Q: A phenylalanine in the target's C-terminal tail lies against both the framework and CDR3 of this nanobody. The target is a DUF3006 domain-containing protein from Lachnospiraceae.

Target sequence: MNIAEGTMAVIDRIEDGIVTVELEDETIVHWKKEEMPEGIKEGYVLCYQKGQWVIDMAAYEKRKREIEEMLFDFFD

Starting nanobody: QVQLQESGGGSVQAGGSLKLSCAASGRRLRRFTIGWFRQAPGQDREFVATIAINGGTYYADSVKGRFTISRDNAKNTGYLQMNSLKPEDTAVYYCAARALAIRDSGEYKDYWGQGTQVTVSS

Predicted structure:
Amino acid sequence: MNIAEGTMAVIDRIEDGIVTVELEDETIVHWKKEEMPEGIKEGYVLCYQKGQWVIDMAAYEKRKREIEEMLFDFFD
Amino acid sequence: QVQLQESGGGSVQAGGSLKLSCAASGRRLRRFTIGWFRQAPGQDREFVATIAINGGTYYADSVKGRFTISRDNAKNTGYLQMNSLKPEDTAVYYCAARALAIRDSGEYKDYWGQGTQVTVSS
Repeated sequence: MNIAEGTMAVIDRIEDGIVTVELEDETIVHWKKEEMPEGIKEGYVLCYQKGQWVIDMAAYEKRKREIEEMLFDFFD
Repeated sequence: QVQLQESGGGSVQAGGSLKLSCAASGRRLRRFTIGWFRQAPGQDREFVATIAINGGTYYADSVKGRFTISRDNAKNTGYLQMNSLKPEDTAVYYCAARALAIRDSGEYKDYWGQGTQVTVSS
């Protein structure tokens, strides 16, 4: 798998030592947990830098807030 | 990238019940807000119900108390339980899924099913 520098992704699932990740282009990929940074959780946002995934907590928290705002669009 | 297929529609007499299903393939629904919309002939599409990623539910006033939206993330399926059906509920019901884009903050991607007919007789 060739992942471009700066690619963003979201963790979909962590199960049985496998981390399922959704890339920004909606591709689903699987990685071994040992290839991931420490402290990952479902819903975290990652950025690919210099051959490894890095957690982006600011992006995660911003995304969490935007998801709450998304509900109101269905009422219009 | 995600495919939605509605099922469970049909004909029922007033006062009856139906349960609609929205099966997803391609991507997991747990990352989507799921909504149900309906459109009667000659009418604009109208909002029916939505279930947020965090589990919060919202209903149109016309269905509140009669319809229940839910989801089963393990089966990658959303549901709409419709009770106490009225002739006014007759419509094509559409499942919709909405996701927040990962890179472009504030941008949504919407996916729609093909619809399922619900007909309620007097």

How do the two meet?

A: That phenylalanine is the target's F74, touched by binder F37 and R98. CDR3 also spans the target's strands and the helix around R63, while CDR1 arginines pair with target D12, E22 and E42. Numbering is sequential along each chain, not an antibody scheme. Structures and binding outcomes alike are computer predictions, with nothing measured. Every mutation is in the binder, and each mutant is compared with the baseline, the best design so far.

Q: Would R103Q strengthen the binder's grip?

A: No, predicted binding stays roughly where it was, so the baseline stands. In CDR3, R103 forms a salt bridge with target E24, touches M8 and hydrogen-bonds to the G6 backbone. Glutamine keeps only E24, bonding to its backbone. The positive charge seems dispensable, though new binder contacts with target M70 and F72 may compensate.

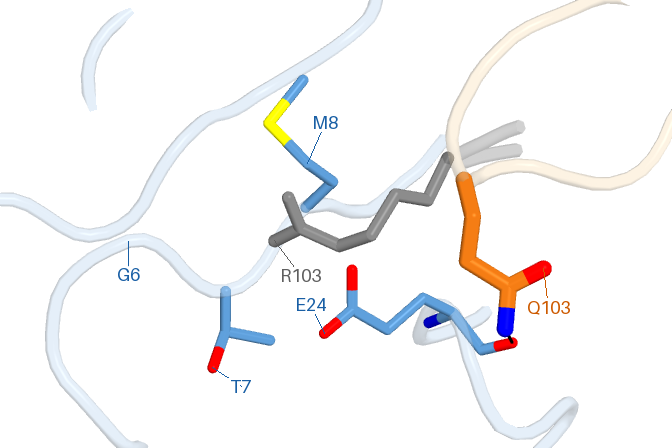
R103Q near target G6, M8 and E24, with the old side chain gray, the new one orange and target residues blue. Dashes in these pictures mark polar contacts in a single prediction; the discussion ignores those that don't recur across predictions.

Q: If I introduce R31F, does binding go down?

A: No, it is predicted to go up, and this becomes the baseline. The CDR1 arginine has a salt bridge with target D12 and hydrogen bonds to the I11 and D12 backbone. Phenylalanine gives those up and lies against D12, E42 and G43, while binder R27 and R28 pick up contacts with D12. A flat ring probably suits this surface, since the target's glycine leaves its backbone accessible.

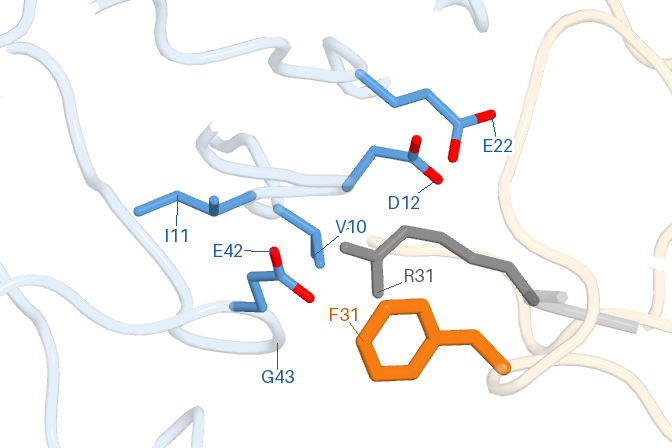
R31F beside target I11, D12, E42 and G43.

Q: Would you expect F31L with L100E to loosen the hold?

A: Yes, the predicted hold loosens sharply, and the pair is dropped. No reliable pose emerges. In the baseline, F31 covers target D12, E42 and G43, and CDR3's L100 rests on R63, E66 and I67. Removing the ring could hurt, as could putting an acid beside E66 and the hydrophobic I67, but the effects can't be separated.

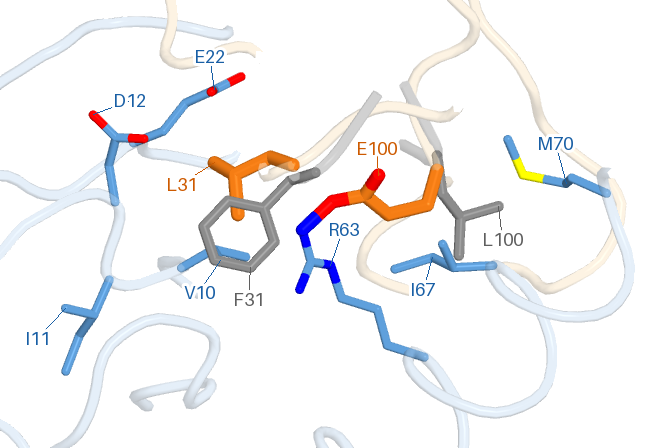
F31L and L100E, with target V10, D12, R63 and I67.

Q: Tighter or looser after N54Y, I102D and R103H?

A: Much looser in the prediction, with no dependable placement, so none is kept. CDR2's N54 has no consistent target contact, and R103 has already tolerated glutamine. I102, however, nestles among target M8, A9, V10, E22 and E24. Aspartate there is my main suspect, a negative charge amid hydrophobic and acidic neighbours, although it isn't tested alone.

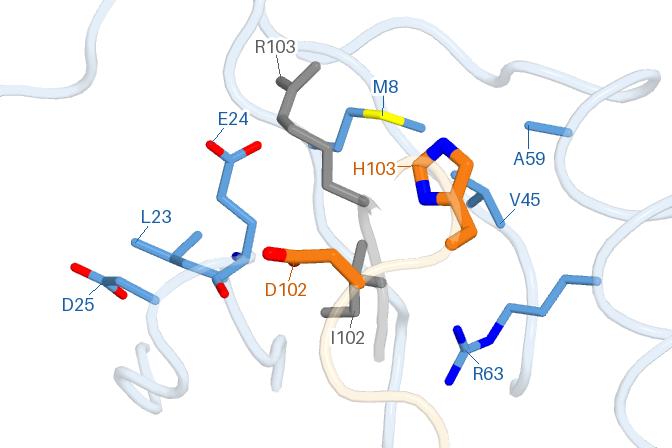
I102D and R103H laid onto the earlier design's pose, near target M8, L23, E24 and D25.

Q: I'm deciding whether to order I53V. Does it bind better or worse than the baseline?

A: Better, according to the prediction, and it carries forward. Both side chains at this CDR2 position touch target I67. With valine, binder T33 gains contacts with M70 and L71 and a hydrogen bond to the M70 backbone, while F31 loses D12. Being one carbon shorter may let the target settle closer to T33.

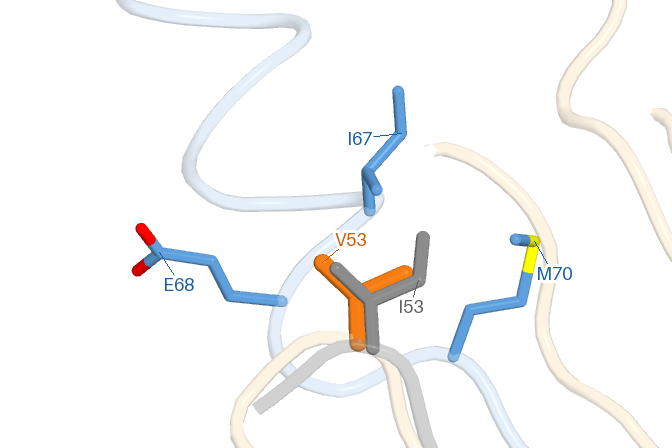
I53V beside target I67, E68 and M70.

Q: Would A52W with S105W strengthen the grip?

A: No, the modelled grip is far weaker, and both are discarded. CDR2's A52 only grazes target E68, M70 and L71, whereas tryptophan presses on L71. In CDR3, W105 leans on target E66 but loses serine's hydrogen bond to it. Binder T33 also lets go of M70, and F37 of F72. Either large ring might be displacing the target.

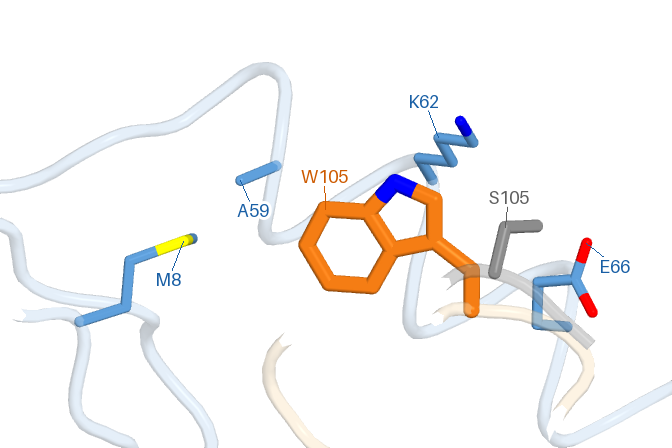
S105W near target K62 and E66.

Q: If I introduce R98P, does binding go down?

A: Yes, predicted binding drops steeply, with no trustworthy pose, so R98 stays. This CDR3 arginine lies along target M70 and F72, hydrogen-bonds to the L71 backbone and forms a salt bridge with D76. Proline offers neither the reach nor the charge, and it may also distort the loop.

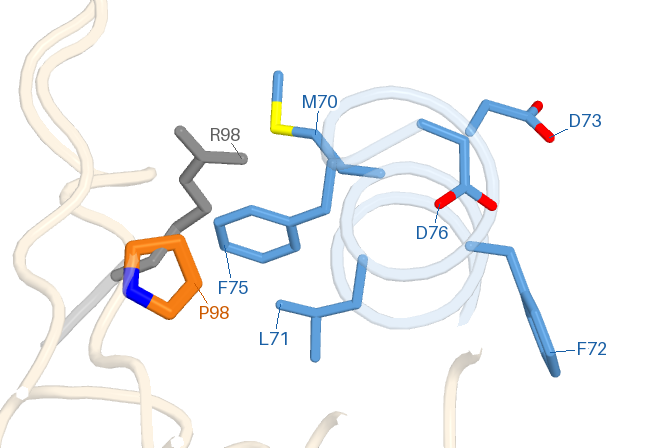
R98P with target M70, L71, F72 and D76.

Q: Would you expect F31L, A97G and Y111A together to loosen the hold?

A: Yes, the computed hold loosens, and the baseline remains. F31 sits on target E42 and G43, while leucine merely brushes G43, I67 and M70. In CDR3, position 97 skims target F72 either way, and Y111A removes a hydrogen bond to E26. Binder R27 and R30 gain contacts with target acids, apparently not enough. Leucine at 31 has now appeared in two losing mutants, but never alone.

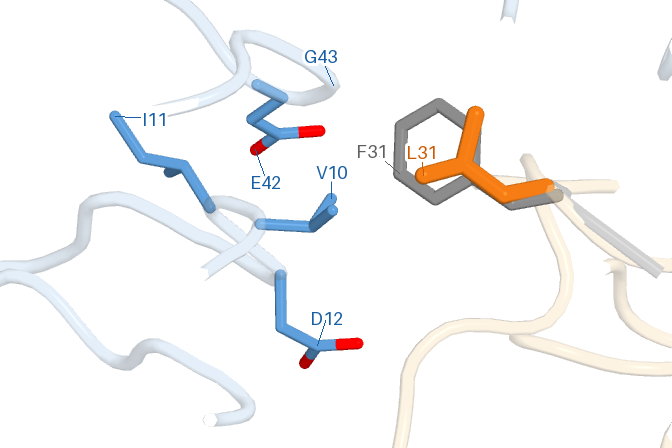
F31L near target D12, E42 and G43.

Q: Tighter or looser after G35K?

A: Far looser by prediction, so it is set aside. G35, at the end of CDR1, only just reaches target F72, and the lysine mutant has no convincing pose. Glycine may be leaving room for the target's ring, room that a long, charged side chain would fill.

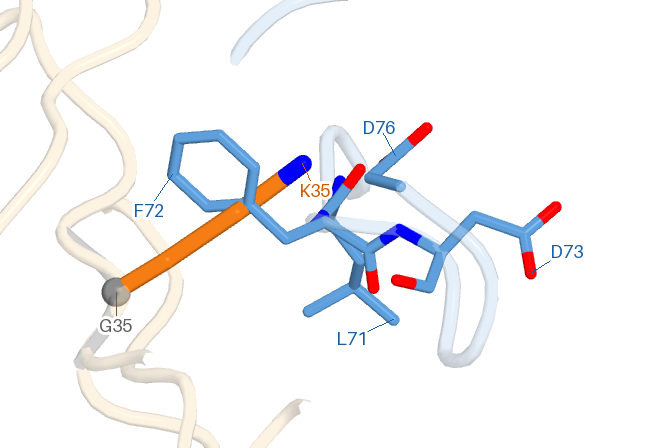
G35K laid onto the earlier design's pose, near target L71, F72, D73 and D76.

Q: Would G35P bind better or worse than the baseline?

A: Much worse, the prediction says, and glycine stays. Proline touches target F74 instead of F72. Binder T33 and F37 both lose F72, and T33 loses its hydrogen bond to the M70 backbone. The tail appears to shift when that space is occupied, even by something uncharged.

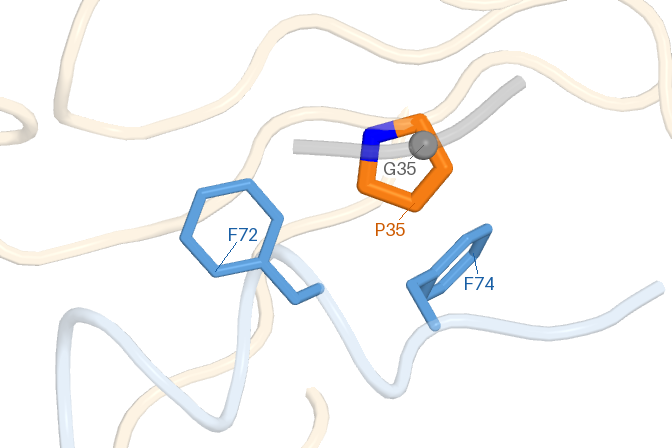
G35P with target F72 and F74.

Q: Would G56R, A97L and I102V together strengthen the grip?

A: Yes, they strengthen predicted binding, and all three enter the baseline. CDR2's G56 has no steady contact, while arginine grazes target L71. Position 97 still only skims F72. V102 keeps isoleucine's contacts with target M8, A9, V10, E22 and E24 and adds L23, perhaps by sitting deeper. Binder R27 also gains a salt bridge with target D12. No single mutation can take the credit.

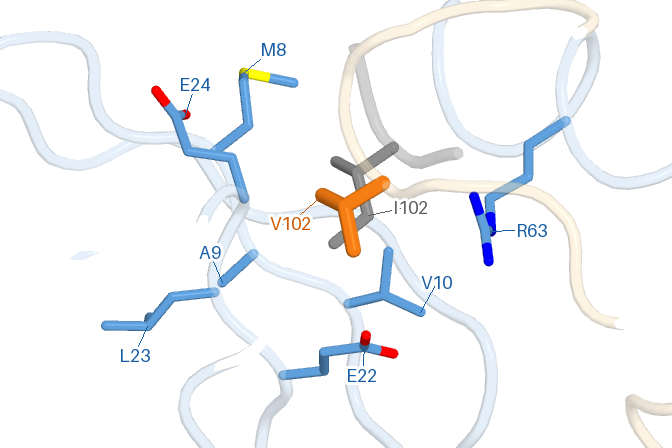
I102V among target M8, A9, V10, E22, L23 and E24.

Q: If I introduce G35F, does binding go down?

A: Yes, it falls a long way in the prediction, so the mutation is rejected. Where glycine borders target F72, phenylalanine meets F74. Binder F37 also picks up F74, and T50 reaches F75, but T33 loses its hold on M70. Charged, cyclic and aromatic replacements all fare poorly, which suggests that this position needs empty space.

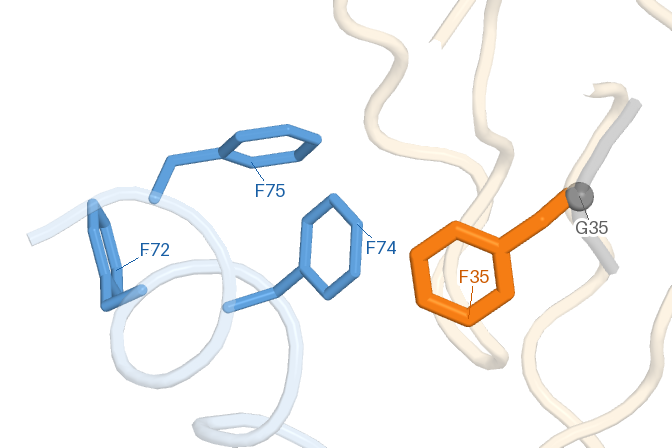
G35F with target F72, F74 and F75.

Q: Would you expect F31W to loosen the hold?

A: No, it tightens the predicted hold and becomes the baseline. Tryptophan keeps phenylalanine's contacts with target E42 and G43, extends to D12 and hydrogen-bonds to the D12 backbone. With a broad ring and an NH donor, it plausibly combines phenylalanine's coverage with the backbone bonding of the original arginine.

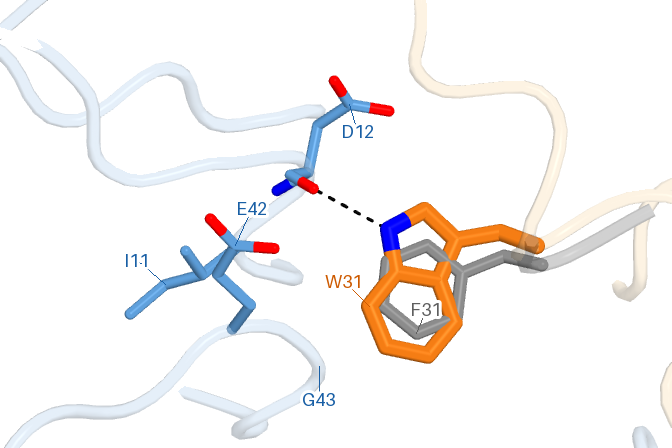
F31W against target I11, D12, E42 and G43.

Q: Tighter or looser after R28Y?

A: Neither, really, in the prediction, so R28 stays. This CDR1 arginine touches target D12 and R13 and forms a salt bridge with E15, but its charge sits near that of R13. Tyrosine sheds both the attraction and the repulsion, which may cancel out, and rests on R13 and E42. The hydrogen bond from its backbone to D12 survives.

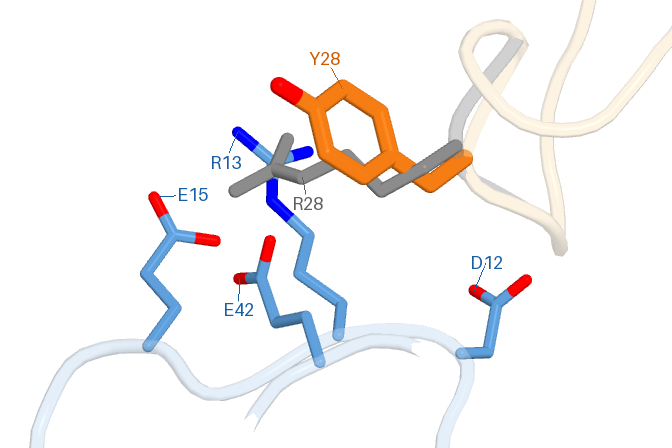
R28Y near target D12, R13, E15 and E42.

Q: If I order A52G with G106S, should it bind better or worse?

A: Better; predicted binding improves, and both join the baseline. A52 now rests on target E69 and L71, whereas glycine just brushes M70 and L71. In CDR3, G106's backbone hydrogen bond to target E66 gives way to a faint touch from serine. Binder V53 and N54 also lose contacts with E68. These losses don't explain the gain, and neither mutation is tested alone.

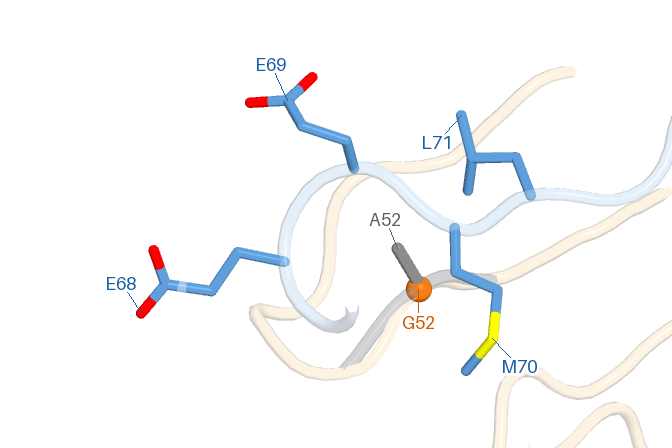
A52G near target E68, E69, M70 and L71.

Q: Would A99W strengthen the grip?

A: No, it greatly weakens the predicted grip, and alanine stays. CDR3's A99 hardly touches target M70. Tryptophan reaches V10 and E22 and hydrogen-bonds to E22, but binder R27 loses its salt bridge with that acid, and R28's side chain comes off D12. The ring seems to gain its contacts by disturbing CDR1.

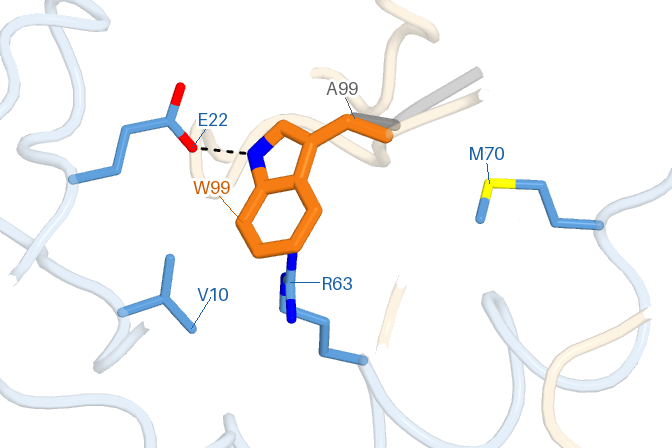
A99W with target V10, E22, R63 and M70.

Q: If I introduce R28S, does binding go down?

A: No, predicted binding holds steady, and the baseline is unchanged. Serine gives up arginine's side-chain contacts with target D12, R13 and E15, retaining only the hydrogen bond from its backbone to D12. Three very different residues perform alike here, so the backbone probably matters more than the side chain.

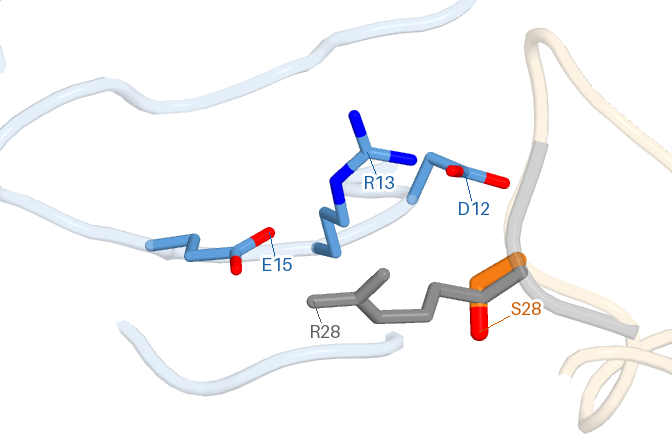
R28S near target D12, R13 and E15.

Q: Which design comes out best overall?

A: The one carrying R31W, A52G, I53V, G56R, A97L, I102V and G106S. It is predicted to bind far better than the start, with a confidently modelled interface.

Final nanobody: QVQLQESGGGSVQAGGSLKLSCAASGRRLRWFTIGWFRQAPGQDREFVATIGVNGRTYYADSVKGRFTISRDNAKNTGYLQMNSLKPEDTAVYYCALRALAVRDSSEYKDYWGQGTQVTVSS

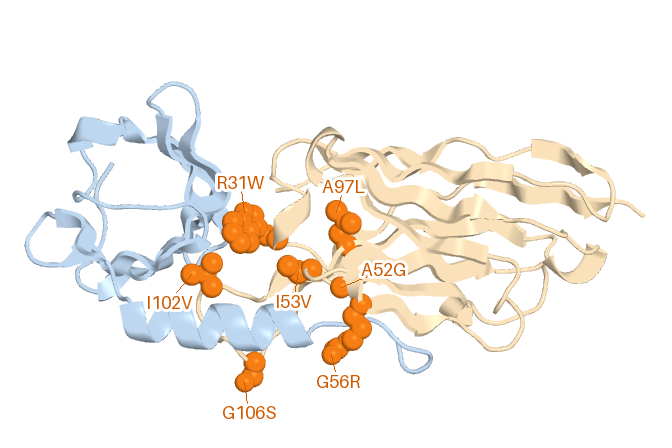
The whole final complex, with the target pale blue, the binder pale orange and side chains that differ from the start as orange spheres.

Q: What does this target want from a binder?

A: The predictions favor cradling the target's tail, especially F72, which binder T33, F37, F47, T50, A96 and R98 surround. They favor glycine at 35 to leave room, and arginine at 98 to span target M70 to D76. Nearby, small residues at 52 and 53 do well, with valine against target I67.

On the target's strands, they favor tryptophan at binder position 31, covering D12, E42 and G43 and donating a backbone hydrogen bond. A compact hydrophobic residue at 102 fits between target M8, V10 and E22, while L100 rests on the helix at R63 and I67. Binder R27, R30 and K109 pair with target acids, though the charges at 28 and 103 appear optional.

The predictions argue against filling position 35, proline at 98 and tryptophan at 99. Acids at 100 or 102 and tryptophans at 52 or 105 also look risky, on evidence from combined mutations only. Added contacts seem of little use when they displace the target's tail or pull CDR1 off its partners.